The starting design is a nanobody that rests all three of its binding loops on a bacterial CYTH domain-containing protein. Structures and outcomes here are computed, so read every effect on binding as a prediction, not a measurement.

Target sequence: MQETERKFLVTSDDFKTLAFTQNRIVQGYLNSHPERTVRVRIKGDKGFLTIKGKGNESGTTRFEWEKEIPITEAEQLLPLCEEGTIDKIRYEITVGKHVYEVDVFSGANEGLIIAEIELSSETESFEKPNWLGKEVTGDERYYNAYLSNHPFKNW

Starting nanobody: QVQLQESGGGLVQAGGSLRLSCTYSGQTFRIYALGWFRQAPGKERETVATISGSGAITQYADAVKGRFTISRDNAKDTVYLEMNSLKPEDTAVYYCASLVFFKSLRSVDNWGQGTQVTVSS

Co-folded model of the target and the binder:
């Protein structure tokens, strides 16, 4: 129940034409505390309940528990969430042996684009495409739970 | 771009019924909620009814509870408002809208053009 990933800013829209899939994500937090987030998410036609713990010192690795739930239950849980919401489009792009998840935010976080890559270890090598910018791994300001309470437009 | 087109408005006598329809198109991604809103002359636009993406959750303004019913047909990309026991106070332009989240007017993503409903005494 651990996820290891690295996060980057994005310098162009070139990834959009390279994506093999895209899904809208709408989510909220029943608890946004950084040591114990409880997230309700609708991604495409599926609902999810996710619990995340605090990341390690480098910010690459976090405890993650996730379960798919009926979308109708996700719809019932979302109104119970804290006021902040996340609305974004997730593009998935294959680069070498890995898949980048590039999130284009809307609404209160409009203008923000974040790429993530899941790795088997913190030190696994991976290809950096030309649209990949500055690494922000471990910067909690770019976490969805933080953004839900501190929208990008207010930075 | 999501586009919404209302139809079914018109003139009706008090106590009568109307069915409004709203067809939406141009969505690239799932629409998580839809709603009907109305605006009477000289008044602010108000929520009439909302419905979740699955249709499992509906909400109604107090003024229309028991008289109006919101429904949707996802196969036809259409949302409906069945209006029964109409009163002159229901006279307004009725708007269909897509919502990011079904809680409030502030979550409206796209508006339709509106359709006039006039209830005569």
């Amino acid at each position: 129940m651990q996820e290891t990933e690295r996060k980057f800013l994005v310098t162009s829209d070139d990834f959009k034409t390279l994506a093999f899939t895209q899904n809208r994500i709408v989510q909220g937090y029943l608890n946004s505390h950084p040591e114990r987030t409880v997230r309700v998410r609708i991604k495409g036609d599926k609902g999810f309940l996710t619990i995340k713990g605090k990341g390690n010192e480098s910010g690459t690795t976090r405890f993650e528990w996730e379960k798919e739930i009926p979308i109708t239950e996700a719809e019932q849980l979302l109104p119970l969430c804290e006021e902040g919401t996340i609305d974004k489009i997730r593009y998935e792009i294959t680069v070498g042996k890995h898949v980048y998840e590039v999130d284009v935010f809307s609404g209160a976080n409009e203008g923000l684009i974040i790429a993530e890559i899941e790795l088997s270890s913190e030190t696994e090598s991976f290809e950096k495409p030309n649209w990949l910018g500055k690494e922000v791994t471990g910067d909690e300001r770019y976490y969805n739970a933080y953004l839900s309470n501190h929208p990008f437009k207010n930075w | 771009q999501v586009q919404l087109q209302e139809s079914g408005g018109g003139l009706v006598q008090a106590g009568g019924s109307l069915r409004l329809s709203c067809t939406y198109s141009g969505q690239t991604f799932r629409i998580y909620a839809l709603g009907w809103f109305r605006q009477a002359p000289g008044k602010e636009r108000e929520t009439v009814a909302t419905i979740s993406g699955s249709g499992a959750i509906t909400q109604y303004a107090d003024a229309v509870k028991g008289r109006f019913t919101i429904s949707r047909d996802n196969a036809k990309d259409t949302v409906y408002l069945e209006m029964n026991s109409l009163k002159p106070e229901d006279t307004a332009v009725y708007y269909c809208a897509s919502l990011v989240f079904f809680k409030s007017l502030r979550s409206v993503d796209n508006w339709g053009q509106g359709t006039q409903v006039t209830v005569s005494s």

Numbering runs sequentially along each chain, without an antibody scheme. CDR1 lies on the target's strands around Arg24, Val26 and Ile42. CDR2 meets a helix, hydrogen bonding to the target's Glu75, while CDR3 touches its Leu78, Pro79 and Asp87. Each variant edits the parent sequence, the best design so far.

## Position 54

What does threonine in place of Ser54 do in CDR2?

Prediction: Binding is expected to strengthen, and the edit joins the parent sequence. Threonine keeps serine's backbone and side-chain hydrogen bonds to the target's Glu75 and adds packing against Thr72 and Glu75. Its extra methyl group probably improves the fit to the helix.

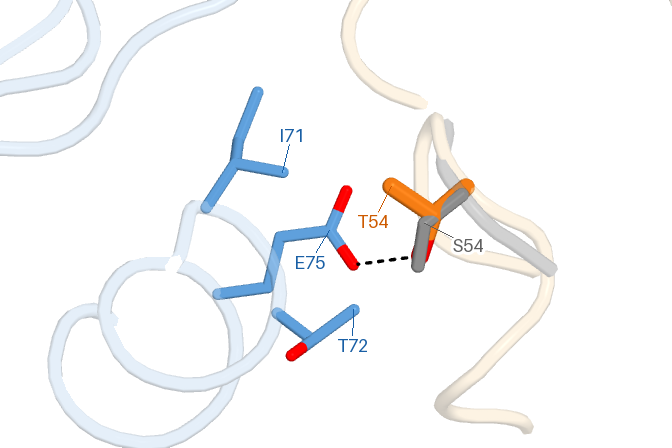
Threonine in place of Ser54 by the target's Ile71, Thr72 and Glu75, with the old side chain gray, the new one orange and target residues blue. The close-ups each come from a single predicted structure, whose polar contacts are dashed; the text counts only contacts that most of the models share.

## CDR2 with CDR3

What about asparagine in place of Ser52, glutamine in place of Ala56, arginine in place of Val100 and isoleucine in place of Phe101?

Prediction: This is a far poorer predicted binder, with no reliable placement on the target. The original residues touched the target's Glu75, Thr72, Asp87 and Leu78, respectively, so any of the edits could be responsible.

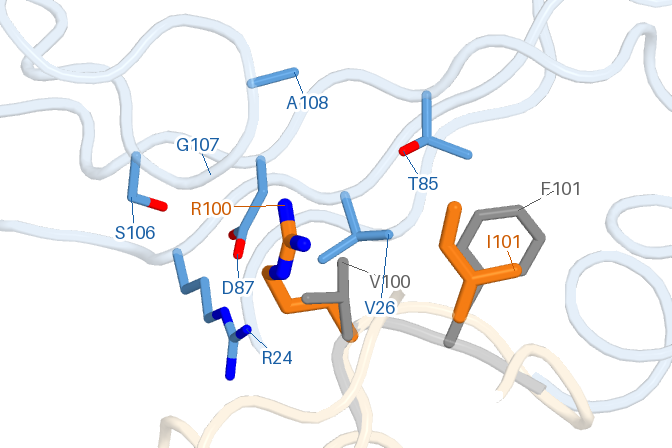
Arginine in place of Val100 and isoleucine in place of Phe101, overlaid on the parent's pose near the target's Val26, Thr85 and Asp87.

## Across the loops

How do methionine in place of Leu34, serine in place of Thr54, glutamate in place of Leu105 and arginine in place of Asp109 fare?

Prediction: Predicted binding is much weaker, and the pose becomes uncertain. Neither leucine had a steady contact, but Thr54 packed on the helix and Asp109 formed a salt bridge with the target's Arg24. Putting a positive charge there may contribute.

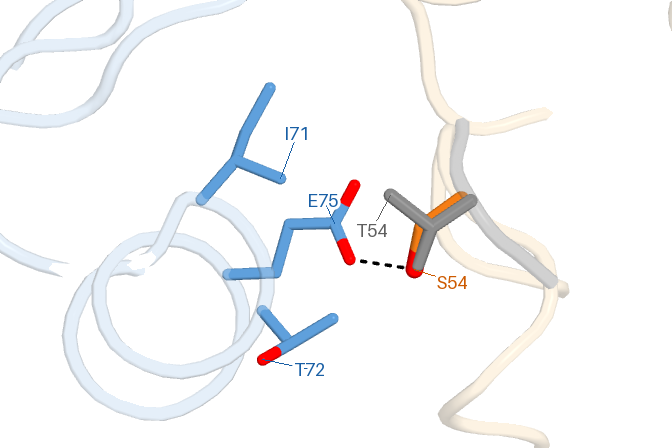
Serine in place of Thr54 by the target's Ile71, Thr72 and Glu75.

## Position 109

What happens with asparagine in place of Asp109 in CDR3?

Prediction: The edit is predicted to weaken binding. Aspartate paired with the target's Arg24 but sat near the like-charged Asp87. Neutral asparagine hydrogen bonds to Asp87 and gives up the salt bridge, while the binder's Arg30 loses its own to Asp45 and Glu75. In this pose, the losses seem to outweigh the relief from repulsion.

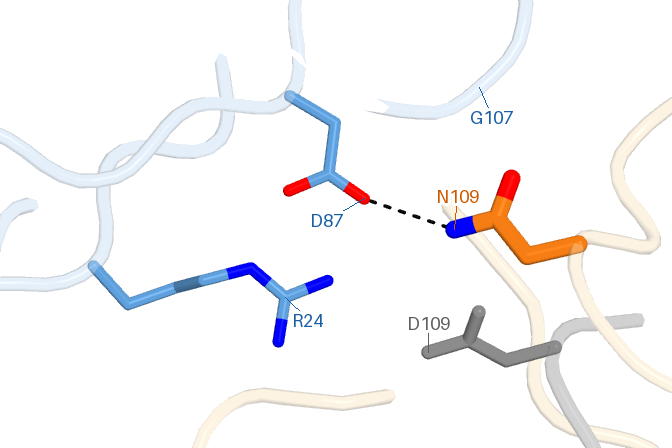
Asparagine in place of Asp109 near the target's Arg24 and Asp87.

## Positions 52 and 53

Can CDR2 take asparagine in place of Ser52 and histidine in place of Gly53?

Prediction: Modeled binding weakens sharply, and no dependable pose emerges. Both original residues hydrogen bonded to the target's Glu75, the glycine through its backbone. Larger side chains may crowd this close approach, though the edits cannot be separated.

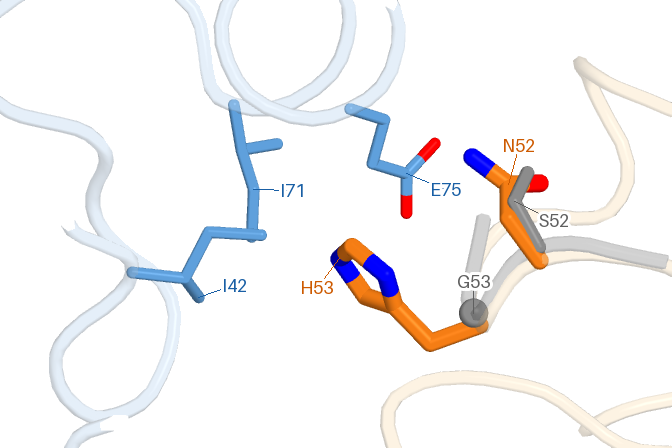
Asparagine in place of Ser52 and histidine in place of Gly53, overlaid on the parent's pose near the target's Ile42, Ile71 and Glu75.

## Position 57

What does aspartate in place of Ile57 do in CDR2?

Prediction: It makes a far poorer predicted binder, one that cannot be placed with confidence. Isoleucine packed against the target's Glu75 and Gln76. Aspartate offers less nonpolar surface and brings a negative charge toward a glutamate, both plausible costs.

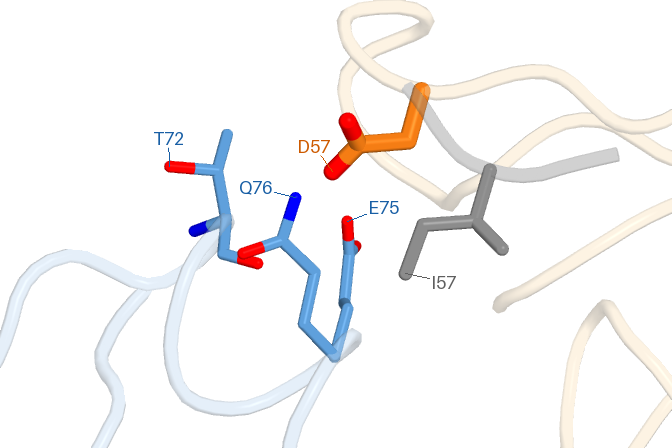
Aspartate in place of Ile57 by the target's Thr72, Glu75 and Gln76.

## Aromatics and CDR2

What about valine in place of Tyr32, arginine in place of Ser52, isoleucine in place of Thr54 and leucine in place of Phe101?

Prediction: Predicted binding falls steeply, leaving the pose unresolved. The variant removes two rings that packed around the target's Val26 and two hydroxyls that bonded to Glu75, too much at once to single out a cause.

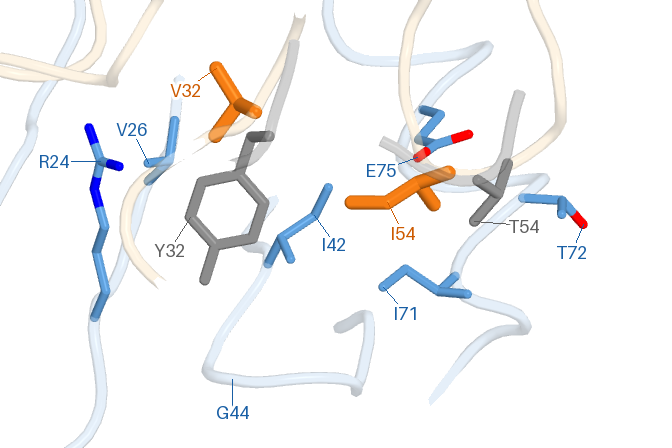
Valine in place of Tyr32 and isoleucine in place of Thr54, overlaid on the parent's pose near the target's Arg24, Val26 and Glu75.

## Position 31

Does valine in place of Ile31 matter in CDR1?

Prediction: Yes, predicted binding is weaker. Either residue only grazes the target's Arg24, so the cause is probably indirect. The binder's Phe29 loses packing on Asn23 and Arg24, and its Arg30 loses the salt bridge to Asp45, although Arg30 and Tyr32 gain other contacts.

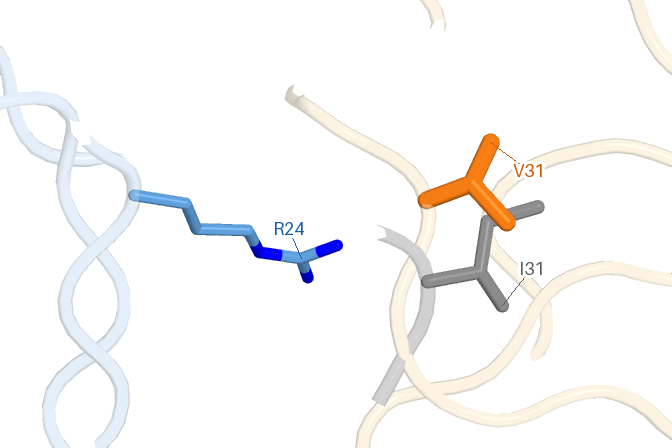
Valine in place of Ile31 beside the target's Arg24.

## Positions 102 and 107

How does CDR3 respond to leucine in place of Phe102 and threonine in place of Ser107?

Prediction: The pair is predicted to strengthen binding greatly, and both edits are carried forward. Leu102 brushes the target's Leu78 and Pro79, much as phenylalanine brushed Pro79, and Thr107 gains a light touch on Thr85. The benefit may come from how the loop settles: the binder's Phe101 now also packs on Gln27, and its Arg106 forms a salt bridge with Glu83, though CDR1 gives up some contacts.

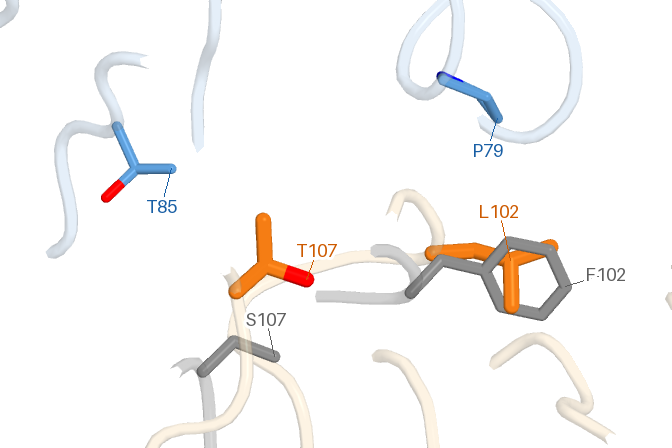
Leucine in place of Phe102 and threonine in place of Ser107 near the target's Pro79 and Thr85.

## Polar side chains

What follows from phenylalanine in place of Tyr32, glycine in place of Ser52, serine in place of Thr107 and serine in place of Asp109?

Prediction: The variant is a much poorer predicted binder with no trustworthy pose. It removes the groups that bonded to the target's Arg24, Gly44 and Glu75, and those losses may add up.

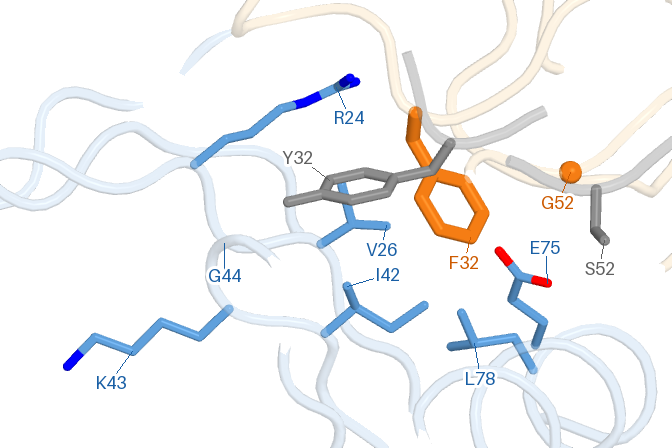
Phenylalanine in place of Tyr32 and glycine in place of Ser52 near the target's Arg24, Gly44 and Glu75.

## Position 99

What does serine in place of Leu99 do in CDR3?

Prediction: Predicted binding is far weaker. Neither residue steadily touches the target, yet the nanobody shifts. Its Phe29 leaves the target's Gln22, Arg24 and Ile89, while its Ile31 reaches Val26 and Tyr32 bonds to Asp87. Position 99 may influence how the loops are presented.

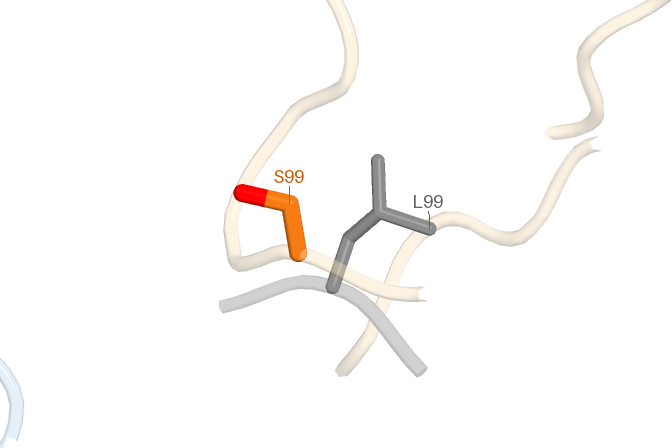
Serine in place of Leu99, with no target residue close enough to show.

## CDR1 with CDR3

What about phenylalanine in place of Tyr32, phenylalanine in place of Val100, leucine in place of Phe101 and serine in place of Arg106?

Prediction: Binding is predicted to weaken severely, and the placement is unreliable. The original residues at 32, 100 and 101 all packed on the target's Val26, and Arg106 paired with Glu83. Both shape and charge matching could suffer.

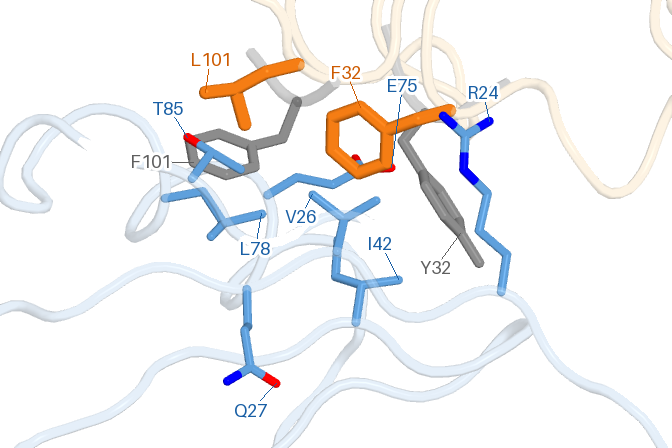
Phenylalanine in place of Tyr32 and leucine in place of Phe101 near the target's Arg24, Val26 and Leu78.

## Arginines and a proline

How do arginine in place of Gly53, serine in place of Ile57, proline in place of Val100 and arginine in place of Lys103 fare?

Prediction: They yield a far poorer predicted binder without a credible pose. The parent's residues contacted the target's Glu75, Gln76, Val26 and Glu83, respectively. Added bulk, lost packing or proline's restricted backbone could each be involved.

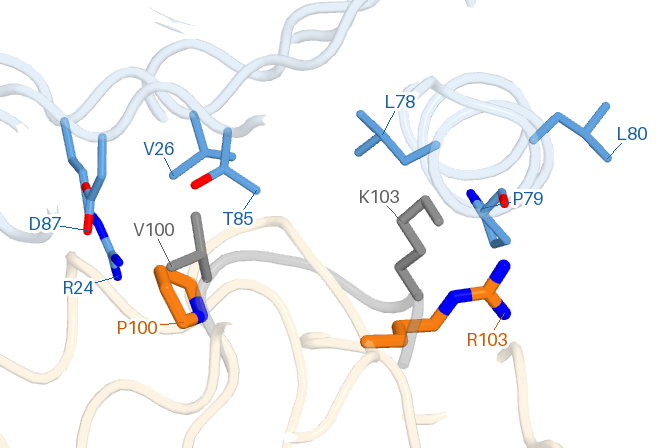
Proline in place of Val100 and arginine in place of Lys103, overlaid on the parent's pose near the target's Val26, Pro79 and Asp87.

## Position 32

What does phenylalanine in place of Tyr32 do by itself?

Prediction: It greatly weakens predicted binding and leaves the pose in doubt. Tyrosine packed on the target's Arg24, Val26 and Ile42 and hydrogen bonded to the backbone of Arg24 and Gly44. Only the hydroxyl is removed, suggesting that it anchors CDR1. This loss could also account for the earlier variants carrying Phe32.

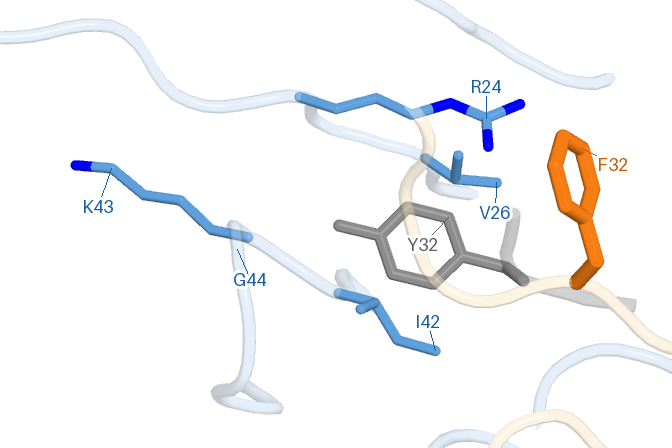
Phenylalanine in place of Tyr32 among the target's Arg24, Val26, Ile42 and Gly44.

## Position 28

Does serine in place of Thr28 matter in CDR1?

Prediction: Predicted binding is essentially unchanged, and the parent sequence stays. Neither side chain makes a lasting target contact in this pose.

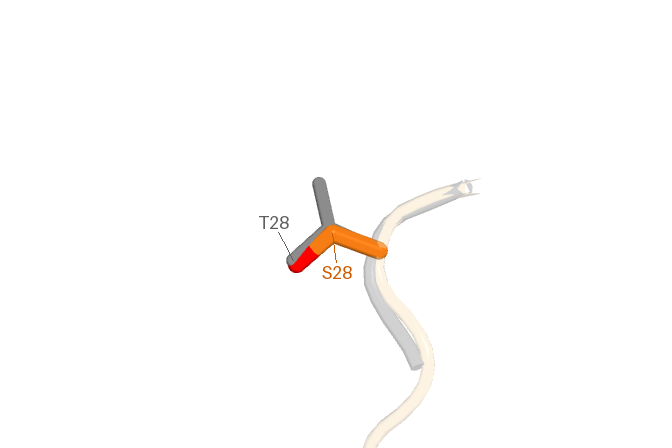
Serine in place of Thr28, with no target residue near enough to show.

## Revisiting earlier edits

What happens with methionine in place of Leu34, serine in place of Leu99, phenylalanine in place of Leu102 and asparagine in place of Asp109?

Prediction: This is a better predicted binder and becomes the parent sequence. Residues 34, 99 and 109 have no steady target contact, so the Asp109 salt bridge is gone, and Phe102 only skims the target's Pro79. The pose shifts: the binder's Phe29 leaves Arg24, while its Thr28 and Ile31 move onto it.

Ser99 and Asn109 each weakened predicted binding alone, so their effects appear to depend on context. The contacts do not reveal which edit makes the difference.

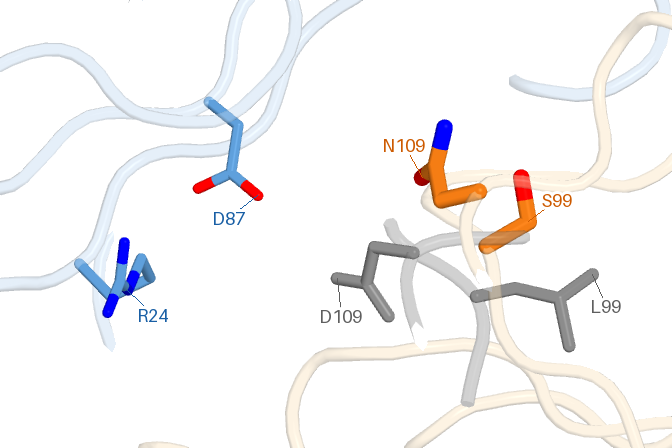
Serine in place of Leu99 and asparagine in place of Asp109, with the target's Arg24 and Asp87.

## Serines and charges

What about serine in place of Thr54, glutamate in place of Leu105, serine in place of Thr107 and arginine in place of Asn109?

Prediction: Predicted binding is weaker. Arg109 gains a salt bridge to the target's Asp87, and position 105 still makes no steady contact. Ser54 keeps its bonds to Glu75 but loses threonine's packing on Ile71 and Glu75, while Ser107 barely reaches Glu83, where threonine packed. The missing methyl groups may cost more than the salt bridge returns.

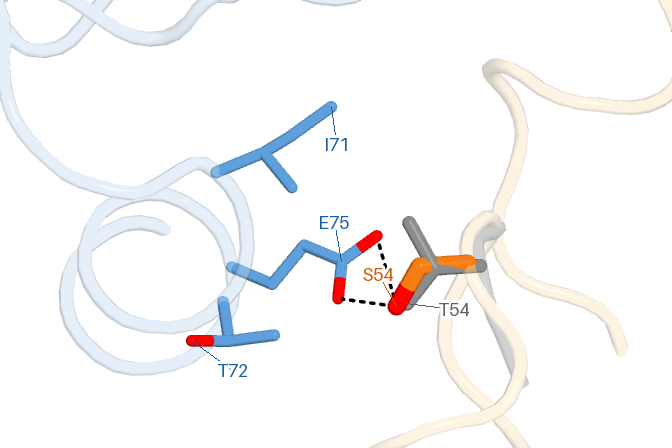
Serine in place of Thr54 by the target's Ile71, Thr72 and Glu75.

## Polar swaps in each loop

How do aspartate in place of Tyr32, histidine in place of Gly53, asparagine in place of Ser104 and asparagine in place of Thr107 fare?

Prediction: Together they are predicted to weaken binding substantially. Tyr32 packed on the target's Val26 and bonded to Asp87, whereas aspartate pairs with Arg24 but sits near Asp87's like charge. His53 keeps the backbone bond to Glu75 and adds packing on Ile42. Both asparagines only graze Glu83, replacing a hydrogen bond and a packing contact. The losses at Val26 and Glu83 are plausible causes.

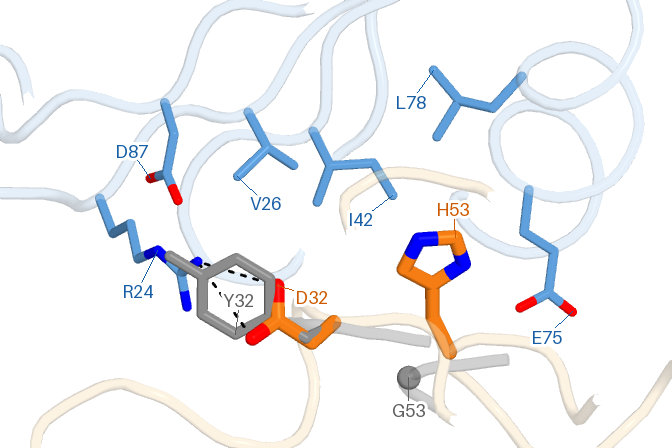
Aspartate in place of Tyr32 and histidine in place of Gly53 near the target's Arg24, Val26, Glu75 and Asp87.

The best design overall is a far better predicted binder than the start, with a confidently modeled interface. It differs by Met34, Thr54, Ser99, Thr107 and Asn109.

Final nanobody: QVQLQESGGGLVQAGGSLRLSCTYSGQTFRIYAMGWFRQAPGKERETVATISGTGAITQYADAVKGRFTISRDNAKDTVYLEMNSLKPEDTAVYYCASSVFFKSLRTVNNWGQGTQVTVSS

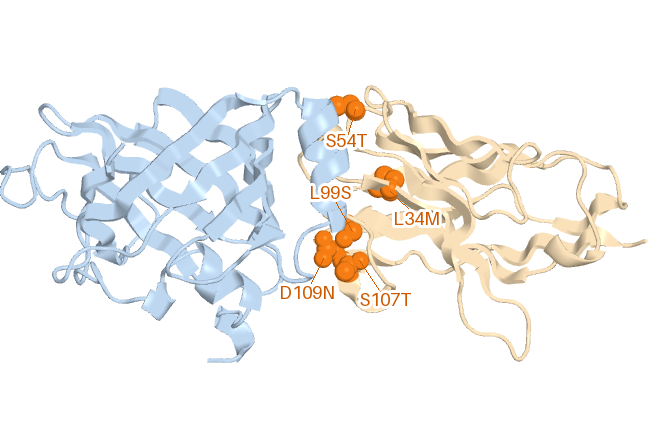
The final complex, with the target pale blue, the binder pale orange and side chains that differ from the start as orange spheres.

On the target's helix, the predictions favor hydrogen bonds to Glu75 from the binder's Ser52, Gly53 backbone and Thr54, with nonpolar Ile57 against Gln76. On the strands, they favor tyrosine at binder position 32, packing on Val26 and bonding to Asp87, beside Ile31 and with Thr28 bonding to Arg24. In CDR3, Val100 and Phe101 supply hydrophobic packing, while hydroxyl-bearing Ser104 and Thr107 and positive Arg106 surround the target's Glu83, though their roles were not tested singly.

The predictions argue against removing the Tyr32 hydroxyl, placing aspartate at 57, or trimming Ile31 or Thr54. They also suggest judging positions 99 and 109 in combination, and never accepting a new salt bridge as enough on its own.